# Tuning a nanobody against a TfoX/Sxy family protein

The target is a TfoX/Sxy family protein from Pleionea.

Target sequence: MTKTSTMAPIESLRNLGPKSAQWLAAIDVYTYDDLQKLGPVTAYRLLQSAGYKVSLSLLYAMYGALEDLVWNQLPQTTKDDLIAALNDQPSPFA

Starting nanobody, numbered sequentially rather than by an antibody scheme: DVQLQESGGGLVQAGGSLRLSCAASGSLSSFHIVGWWRQAPGKEREFVARITKSGKVYLADSVKGRFTISIDSAENTLALQMNRLKPEDTAVYYCFAASLRTYWGQGTQVTVSS

The predicted pose of the binder on its target:
């Protein structure tokens, strides 16, 4: 591997940039490996608890960053699976 | 499951100070983030402050310079020191601890009179 990409900073990942990196740093997510270990759904929920108003676009962006896919070109089945996984992990405000 | 219990709320005059505490039944250091939200009557919950597992502190803009958040590892308590209180700080303050789930305390009322 060749996995210098596992230490890649969030800002350098597909779909993500300085703003996303700033938000994810606020939950101690600094690298690809940090995001991968946490998973995009758990990251989404932690960002909510941390006070950020996160969108489904960010969920798709984080998934795509881990899979090297453009977030707005994810298959609908992938989007449906992500939404299902999100619903299985309760909102912090439910 | 962890249980969280807030204490230290009450009535205080504007300009005054209060210190909130949150006791946890499990280790606070095991959570990814711990912190405080608040809710004023008729309003949505508003983020106040958080500490990450690595010790990084974040405060809402509305409380920066006035509030301090800290963890006492020996006592396993989360604290919110609130100085120079304003009537706008009147709310129920909720302690939270989050990892795969977010756990909430019952809330403690803070009332700031002018």
């Amino acid at each position: 591997m060749t996995k210098t990409s596992t230490m890649a900073p969030i800002e350098s990942l597909r779909n993500l940039g300085p703003k996303s990196a700033q938000w994810l740093a606020a939950i101690d997510v600094y690298t690809y490996d940090d995001l991968q270990k946490l998973g995009p759904v758990t990251a989404y929920r932690l960002l909510q608890s941390a006070g950020y108003k996160v969108s489904l676009s960010l969920l798709y962006a984080m998934y795509g960053a881990l899979e090297d896919l453009v977030w707005n070109q994810l298959p609908q089945t992938t989007k449906d699976d992500l939404i299902a996984a999100l619903n299985d992990q309760p909102s912090p405000f439910a | 499951d962890v249980q969280l219990q807030e204490s230290g709320g009450g009535l205080v005059q504007a300009g005054g100070s209060l210190r909130l505490s949150c006791a946890a039944s499990g280790s606070l250091s095991s959570f990814h983030i711990v912190g405080w939200w608040r809710q004023a009557p008729g309003k949505e919950r508003e983020f106040v402050a958080r500490i990450t597992k690595s010790g990084k502190v974040y405060l809402a803009d509305s409380v920066k310079g006035r509030f301090t958040i800290s963890i006492d590892s020996a006592e396993n308590t989360l604290a919110l020191q609130m100085n120079r209180l304003k009537p706008e700080d009147t709310a129920v303050y909720y302690c939270f601890a989050a990892s795969l789930r977010t756990y909430w305390g019952q809330g403690t009322q803070v009332t700031v009179s002018s």

All structures and binding outcomes here are computed predictions, not measurements.

## 1. K53H/A98L

K53H/A98L is predicted to bind far worse than the starting design, which remains the incumbent. Originally, the binder's Lys53 in CDR2 makes a backbone hydrogen bond to target Asp28, while its Ala98 in CDR3 grazes target Leu46 and Ser49. The mutant cannot be placed reliably, and the two replacements' effects cannot be separated.

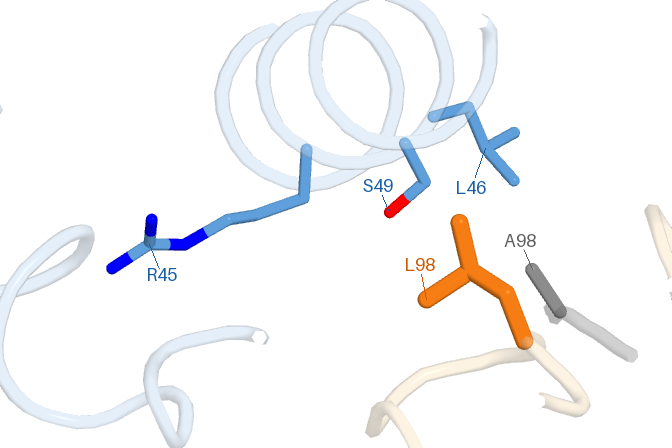
A98L beside target Arg45, Leu46 and Ser49, with the old side chain gray, the new one orange and target residues blue. Throughout, dashed lines are the polar contacts of just the one model drawn; the discussion ignores those that don't recur across predictions.

## 2. I33Y

With I33Y, predicted binding is much worse. Ile33 in the binder's CDR1 rests against target Ser49 and Ala50. Tyrosine meets target Ile27, Leu46 and Ala50, and hydrogen-bonds to Ser49 and the backbones of Leu46 and Ala50. However, binder Phe47 and Phe96 lose their packing, suggesting that the large ring gains contacts at their expense.

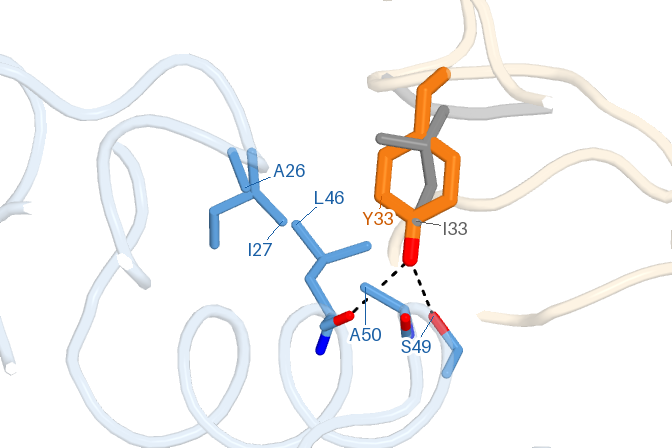
I33Y among target Ala26, Ile27, Leu46, Ser49 and Ala50.

## 3. A98P

A98P is predicted to bind far worse. Alanine's light touch on target Leu46 and Ser49 gives way to a complex with no dependable arrangement. Proline restricts the backbone and lacks an amide hydrogen, so it may distort CDR3.

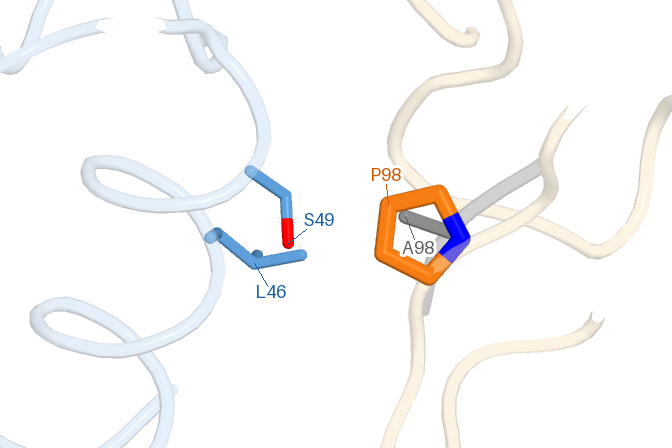
A98P next to target Leu46 and Ser49.

## 4. L100R

L100R is predicted to bind better and becomes the incumbent. Leucine at this CDR3 position lies against target Thr42; arginine instead lies along target Gln89 and hydrogen-bonds to it through its own backbone. A long side chain with a polar tip plausibly suits this target loop.

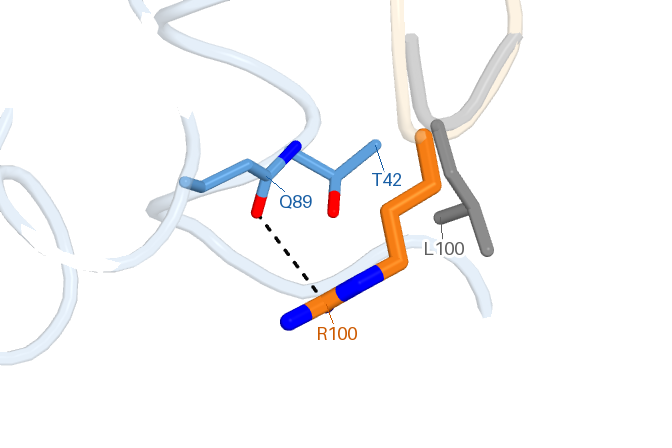
L100R with target Thr42 and Gln89.

## 5. R50M/S54L

The CDR2 pair R50M/S54L is expected to bind much worse. Binder Met50 keeps arginine's packing against target Ala50, but loses its hydrogen bonds to target Tyr52 and the Ala26 and Ala50 backbones. Binder Leu54 touches target Asp28 and retains a backbone bond to it, but loses the bond from serine's hydroxyl.

The nanobody also shifts: its Phe47 and Lys56 gain contacts while its His32 and Ile33 lose some. Either replacement could be responsible.

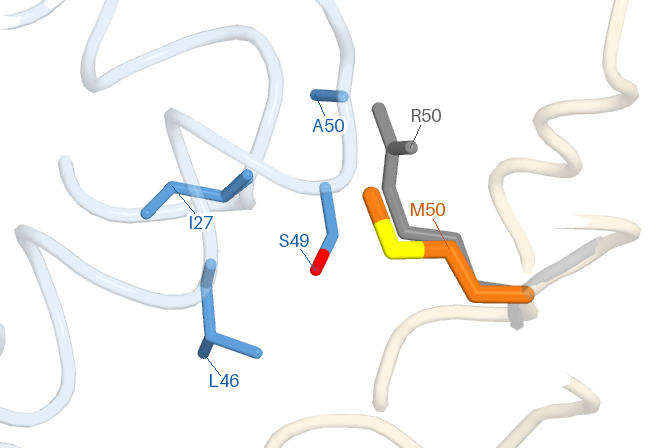
R50M near target Ile27, Leu46, Ser49 and Ala50, with the old binder overlaid on the new pose.

## 6. K56Y/A98M

For K56Y/A98M, the prediction is far worse binding. Binder Lys56 only brushes target Ala25, Asp28 and Tyr30, as binder Ala98 does Leu46 and Ser49, yet the mutant has no trustworthy placement. Mutants 1 and 3 also replace Ala98 with this result, hinting that the position tolerates little change.

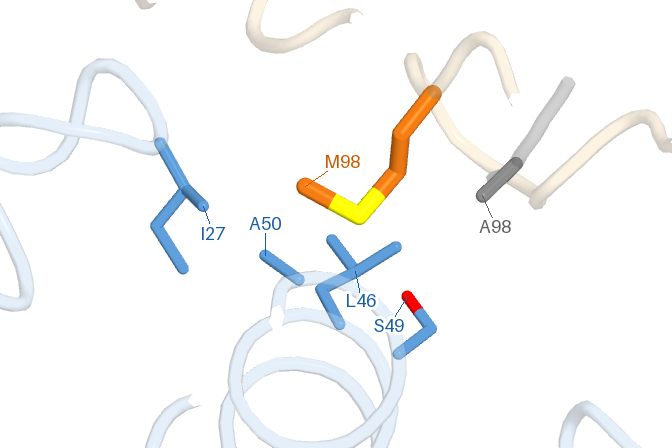
A98M beside target Ile27, Leu46, Ser49 and Ala50.

## 7. F96H

F96H is predicted to bind worse. Both rings at this CDR3 position touch target Ser49, but with histidine, binder Trp37 loses its hydrogen bond and packing there, and binder Phe47 leaves target Ala50. The larger, nonpolar phenylalanine may help seat these framework residues.

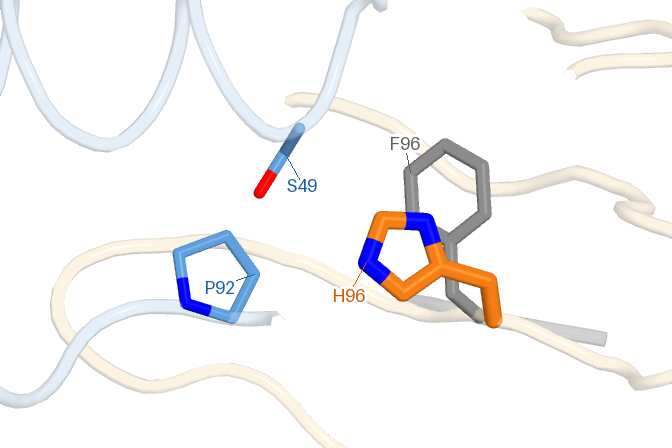
F96H with target Ser49 and Pro92.

## 8. I33L/R50M

I33L/R50M is predicted to bind better, and both replacements join L100R in the incumbent. Where isoleucine touches target Leu46, Ser49 and Ala50, leucine touches Ile27 and Leu46. Methionine gives up arginine's hydrogen bonds and nestles against target Ala26 and Ala50.

Both side chains now meet only nonpolar partners, which may explain the gain. Since mutant 5 also contains R50M, the accompanying replacement evidently matters.

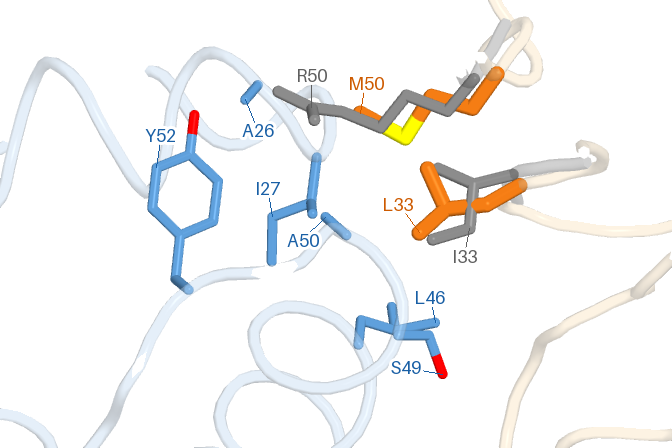
I33L/R50M among target Ala26, Ile27, Leu46, Ser49, Ala50 and Tyr52.

## 9. S99K/R101Y

With S99K/R101Y, predicted binding is better, and this mutant becomes the incumbent. In the binder's CDR3, Lys99 skims target Thr42 and Leu46 just as serine does. Binder Arg101 has no stable partner, whereas tyrosine lies against target Gln89 and Pro90. Aromatic rings often pack well against proline, but the gain belongs to the pair.

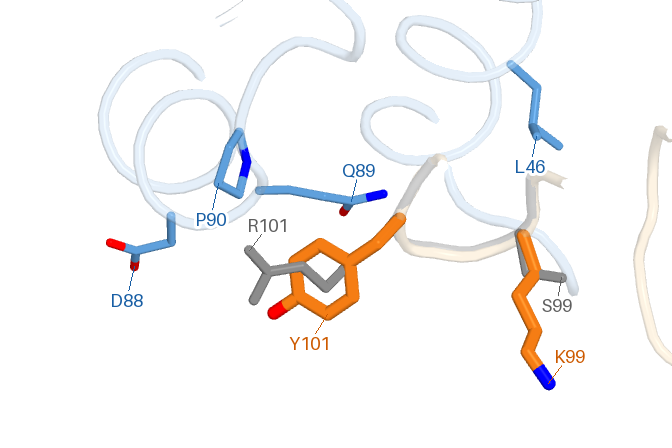
S99K/R101Y near target Leu46, Asp88, Gln89 and Pro90.

## 10. F96N

F96N is expected to bind far worse. Phenylalanine's packing against target Ser49 dwindles to a faint touch, and binder Arg100 loses its backbone bond to target Gln89. Together with F96H, this suggests a need for hydrophobic bulk here.

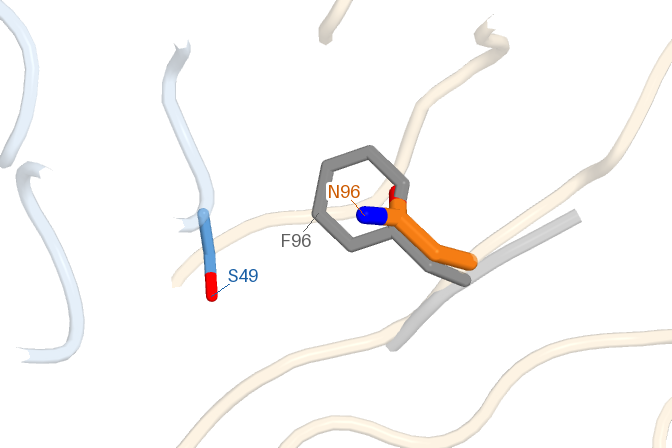
F96N beside target Ser49.

## 11. Y101I

Y101I leaves predicted binding about the same, so the incumbent keeps tyrosine. Isoleucine gives up the packing against target Gln89 and scarcely reaches Pro90. The ring's contacts therefore seem dispensable, a reason not to credit them for mutant 9.

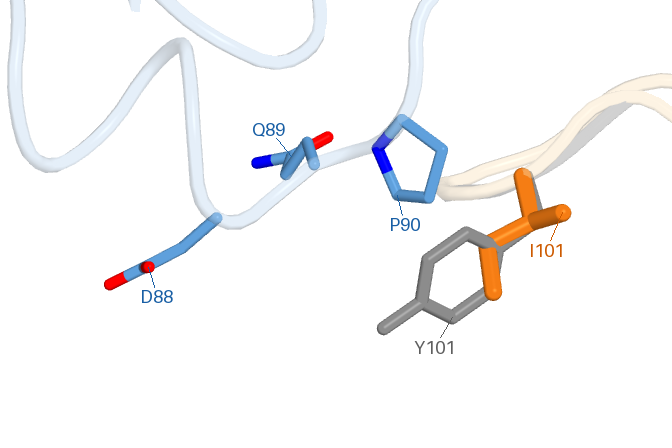
Y101I with target Asp88, Gln89 and Pro90.

## 12. K53Y/Y101F

K53Y/Y101F is predicted to bind much worse. Binder Tyr53 leans on target Asp28 without the former backbone bond, and binder Phe101 loses hold of target Gln89 and Pro90. The binder's Met50, Arg100 and Thr102 also lose packing contacts. Since position 101 tolerates isoleucine, K53Y is the likelier cause, though it is not isolated.

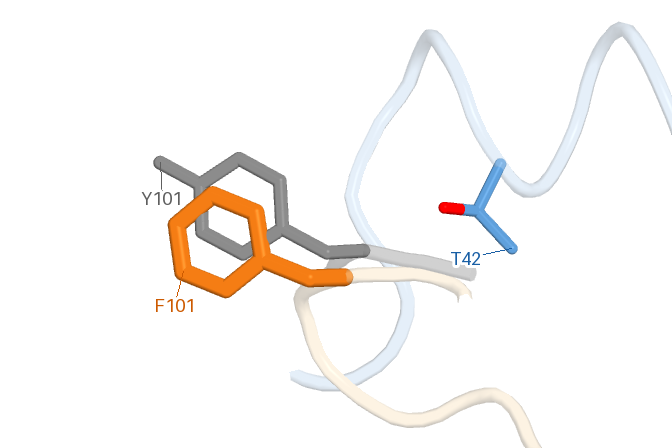
Y101F and target Thr42, with the old binder overlaid on the new pose.

## 13. V57I

Predicted binding is essentially unchanged by V57I, and valine stays. Neither side chain at this CDR2 position makes lasting contact with the target, consistent with the neutral result.

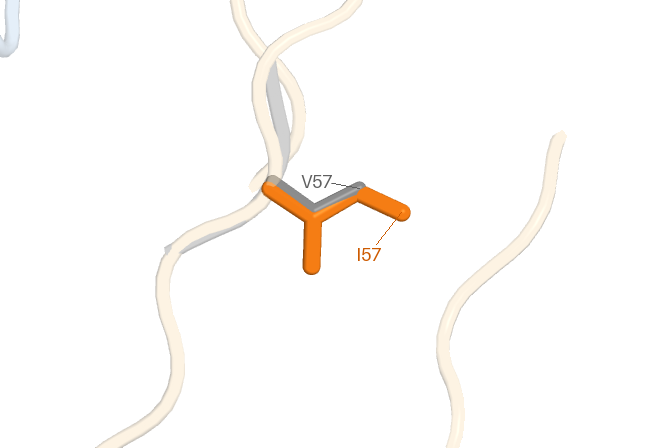
V57I, with no target residue near enough to draw.

## 14. K53N/R100L

K53N/R100L is predicted to bind worse. Binder Asn53 preserves the backbone bond to target Asp28. Binder Leu100 keeps the backbone bond and packing with target Gln89, but cannot make the side-chain hydrogen bond that arginine forms in the incumbent. That loss is a plausible cause, although K53N may contribute.

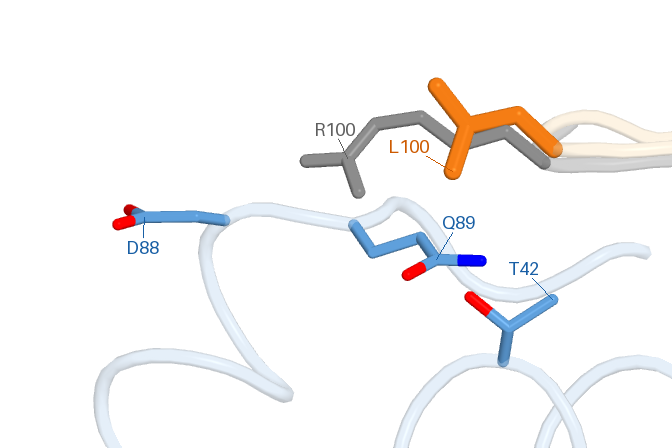
R100L near target Thr42, Asp88 and Gln89.

## 15. L33I

The reversion L33I is expected to bind far worse. Both isomers touch target Ile27 and Leu46, but the nanobody moves. Its His32 and Gln39 gain contacts, while its Trp37 leaves target Gly51, its Met50 leaves target Ala26, and its Arg100 loses the backbone bond to target Gln89.

This isolates leucine's value in the incumbent. Isoleucine branches nearer the backbone and may fit the same patch less comfortably.

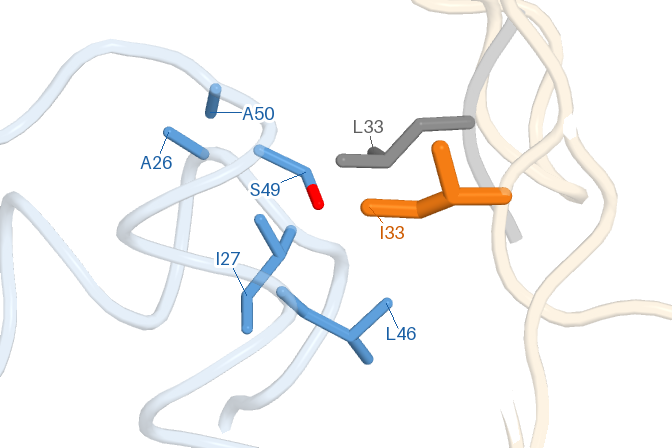
L33I among target Ala26, Ile27, Leu46, Ser49 and Ala50.

## 16. V57I/R100L

For V57I/R100L, predicted binding is much worse. Binder position 57 still has no stable partner, while Leu100 loses arginine's hydrogen bonds and merely grazes target Thr42 and Gln89. V57I alone is neutral, so R100L is the probable cause. Why leucine keeps more contact in mutant 14 is unclear.

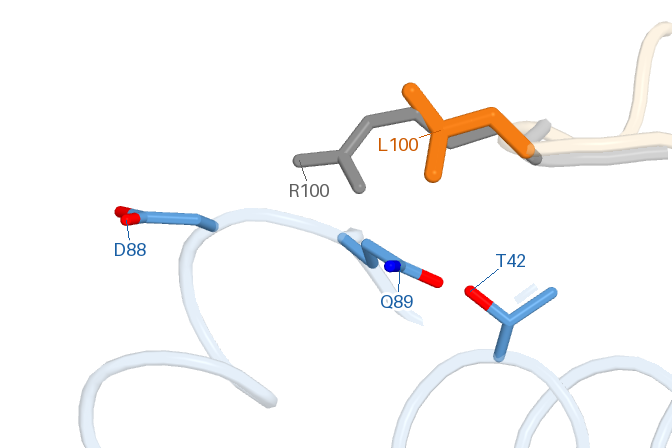
R100L beside target Thr42, Asp88 and Gln89.

## 17. Y58W/T102N

Y58W/T102N is predicted to bind far worse. In the incumbent, CDR2's Tyr58 rests on target Ala26, and CDR3's Thr102 hydrogen-bonds to target Ser49 and touches Pro92. No reliable complex emerges for the mutant, so contacts cannot show which replacement does the damage.

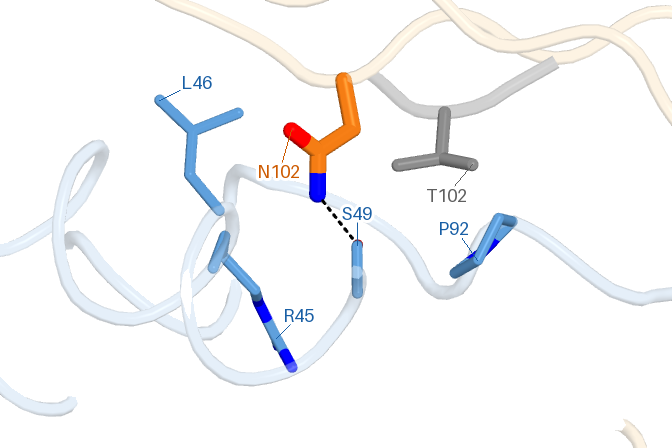
T102N with target Arg45, Leu46, Ser49 and Pro92.

## 18. T52R/R100D

T52R/R100D is expected to bind much worse. In CDR2, arginine trades threonine's hydrogen bond to target Asp28 for bonds to the target's Ala25 and Ala26 backbones and broader packing. Binder Asp100 loses the bonds to target Gln89, hardly reaching it.

The binder's Gln39 and Tyr94 gain contacts, but its Lys53, Tyr101 and Thr102 lose some. Disturbing both polar anchors probably outweighs the gains.

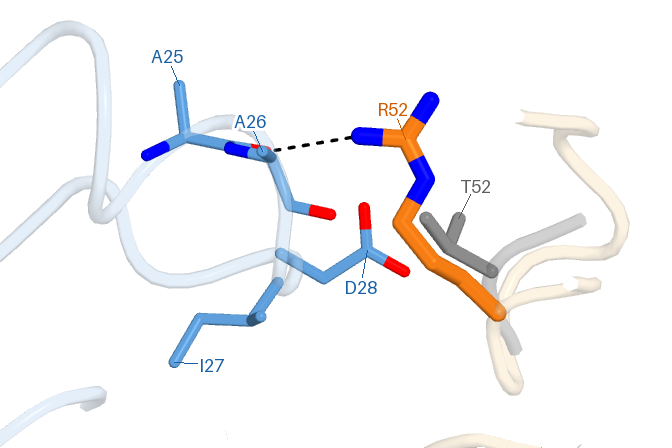
T52R beside target Ala25, Ala26, Ile27 and Asp28.

## What this target wants from a binder

The best design is mutant 9, carrying I33L/R50M/S99K/L100R/R101Y. It is predicted to bind far better than the start, with a confidently modelled interface.

Final sequence: DVQLQESGGGLVQAGGSLRLSCAASGSLSSFHLVGWWRQAPGKEREFVAMITKSGKVYLADSVKGRFTISIDSAENTLALQMNRLKPEDTAVYYCFAAKRYTYWGQGTQVTVSS

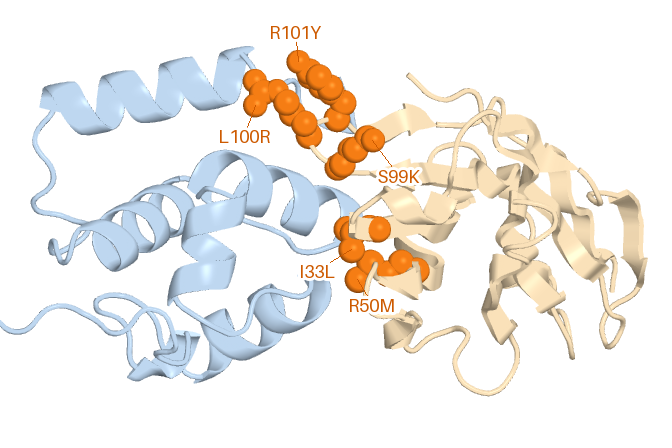
The final complex, with the target pale blue, the binder pale orange and side chains that differ from the start as orange spheres.

The predictions favor a well-fitted nonpolar center. Binder Leu33 and Met50 cover target Ala26, Ile27, Leu46 and Ala50, flanked by binder His32 and Tyr58. The binder's aromatic Trp37, Phe47 and Phe96 meet the target from Ser49 to Gly51, while its Thr102 and Trp104 extend the interface to target Pro92 and Phe93.

They also favor two polar anchors. Binder Thr52 and Ser54 offer small hydroxyl side chains to target Asp28, supported by backbone bonds from binder positions 53 and 54. Binder Arg100 holds target Gln89. Binder positions 57 and 101 appear more forgiving, each accepting isoleucine.

On the binder, the predictions disfavor tyrosine or isoleucine at 33, smaller polar residues at 96, and giving up Arg100. Replacing Ala98 also looks risky, though only proline is tested alone. Overall, they favor side chains that fit their own patch while leaving the other contacts in place.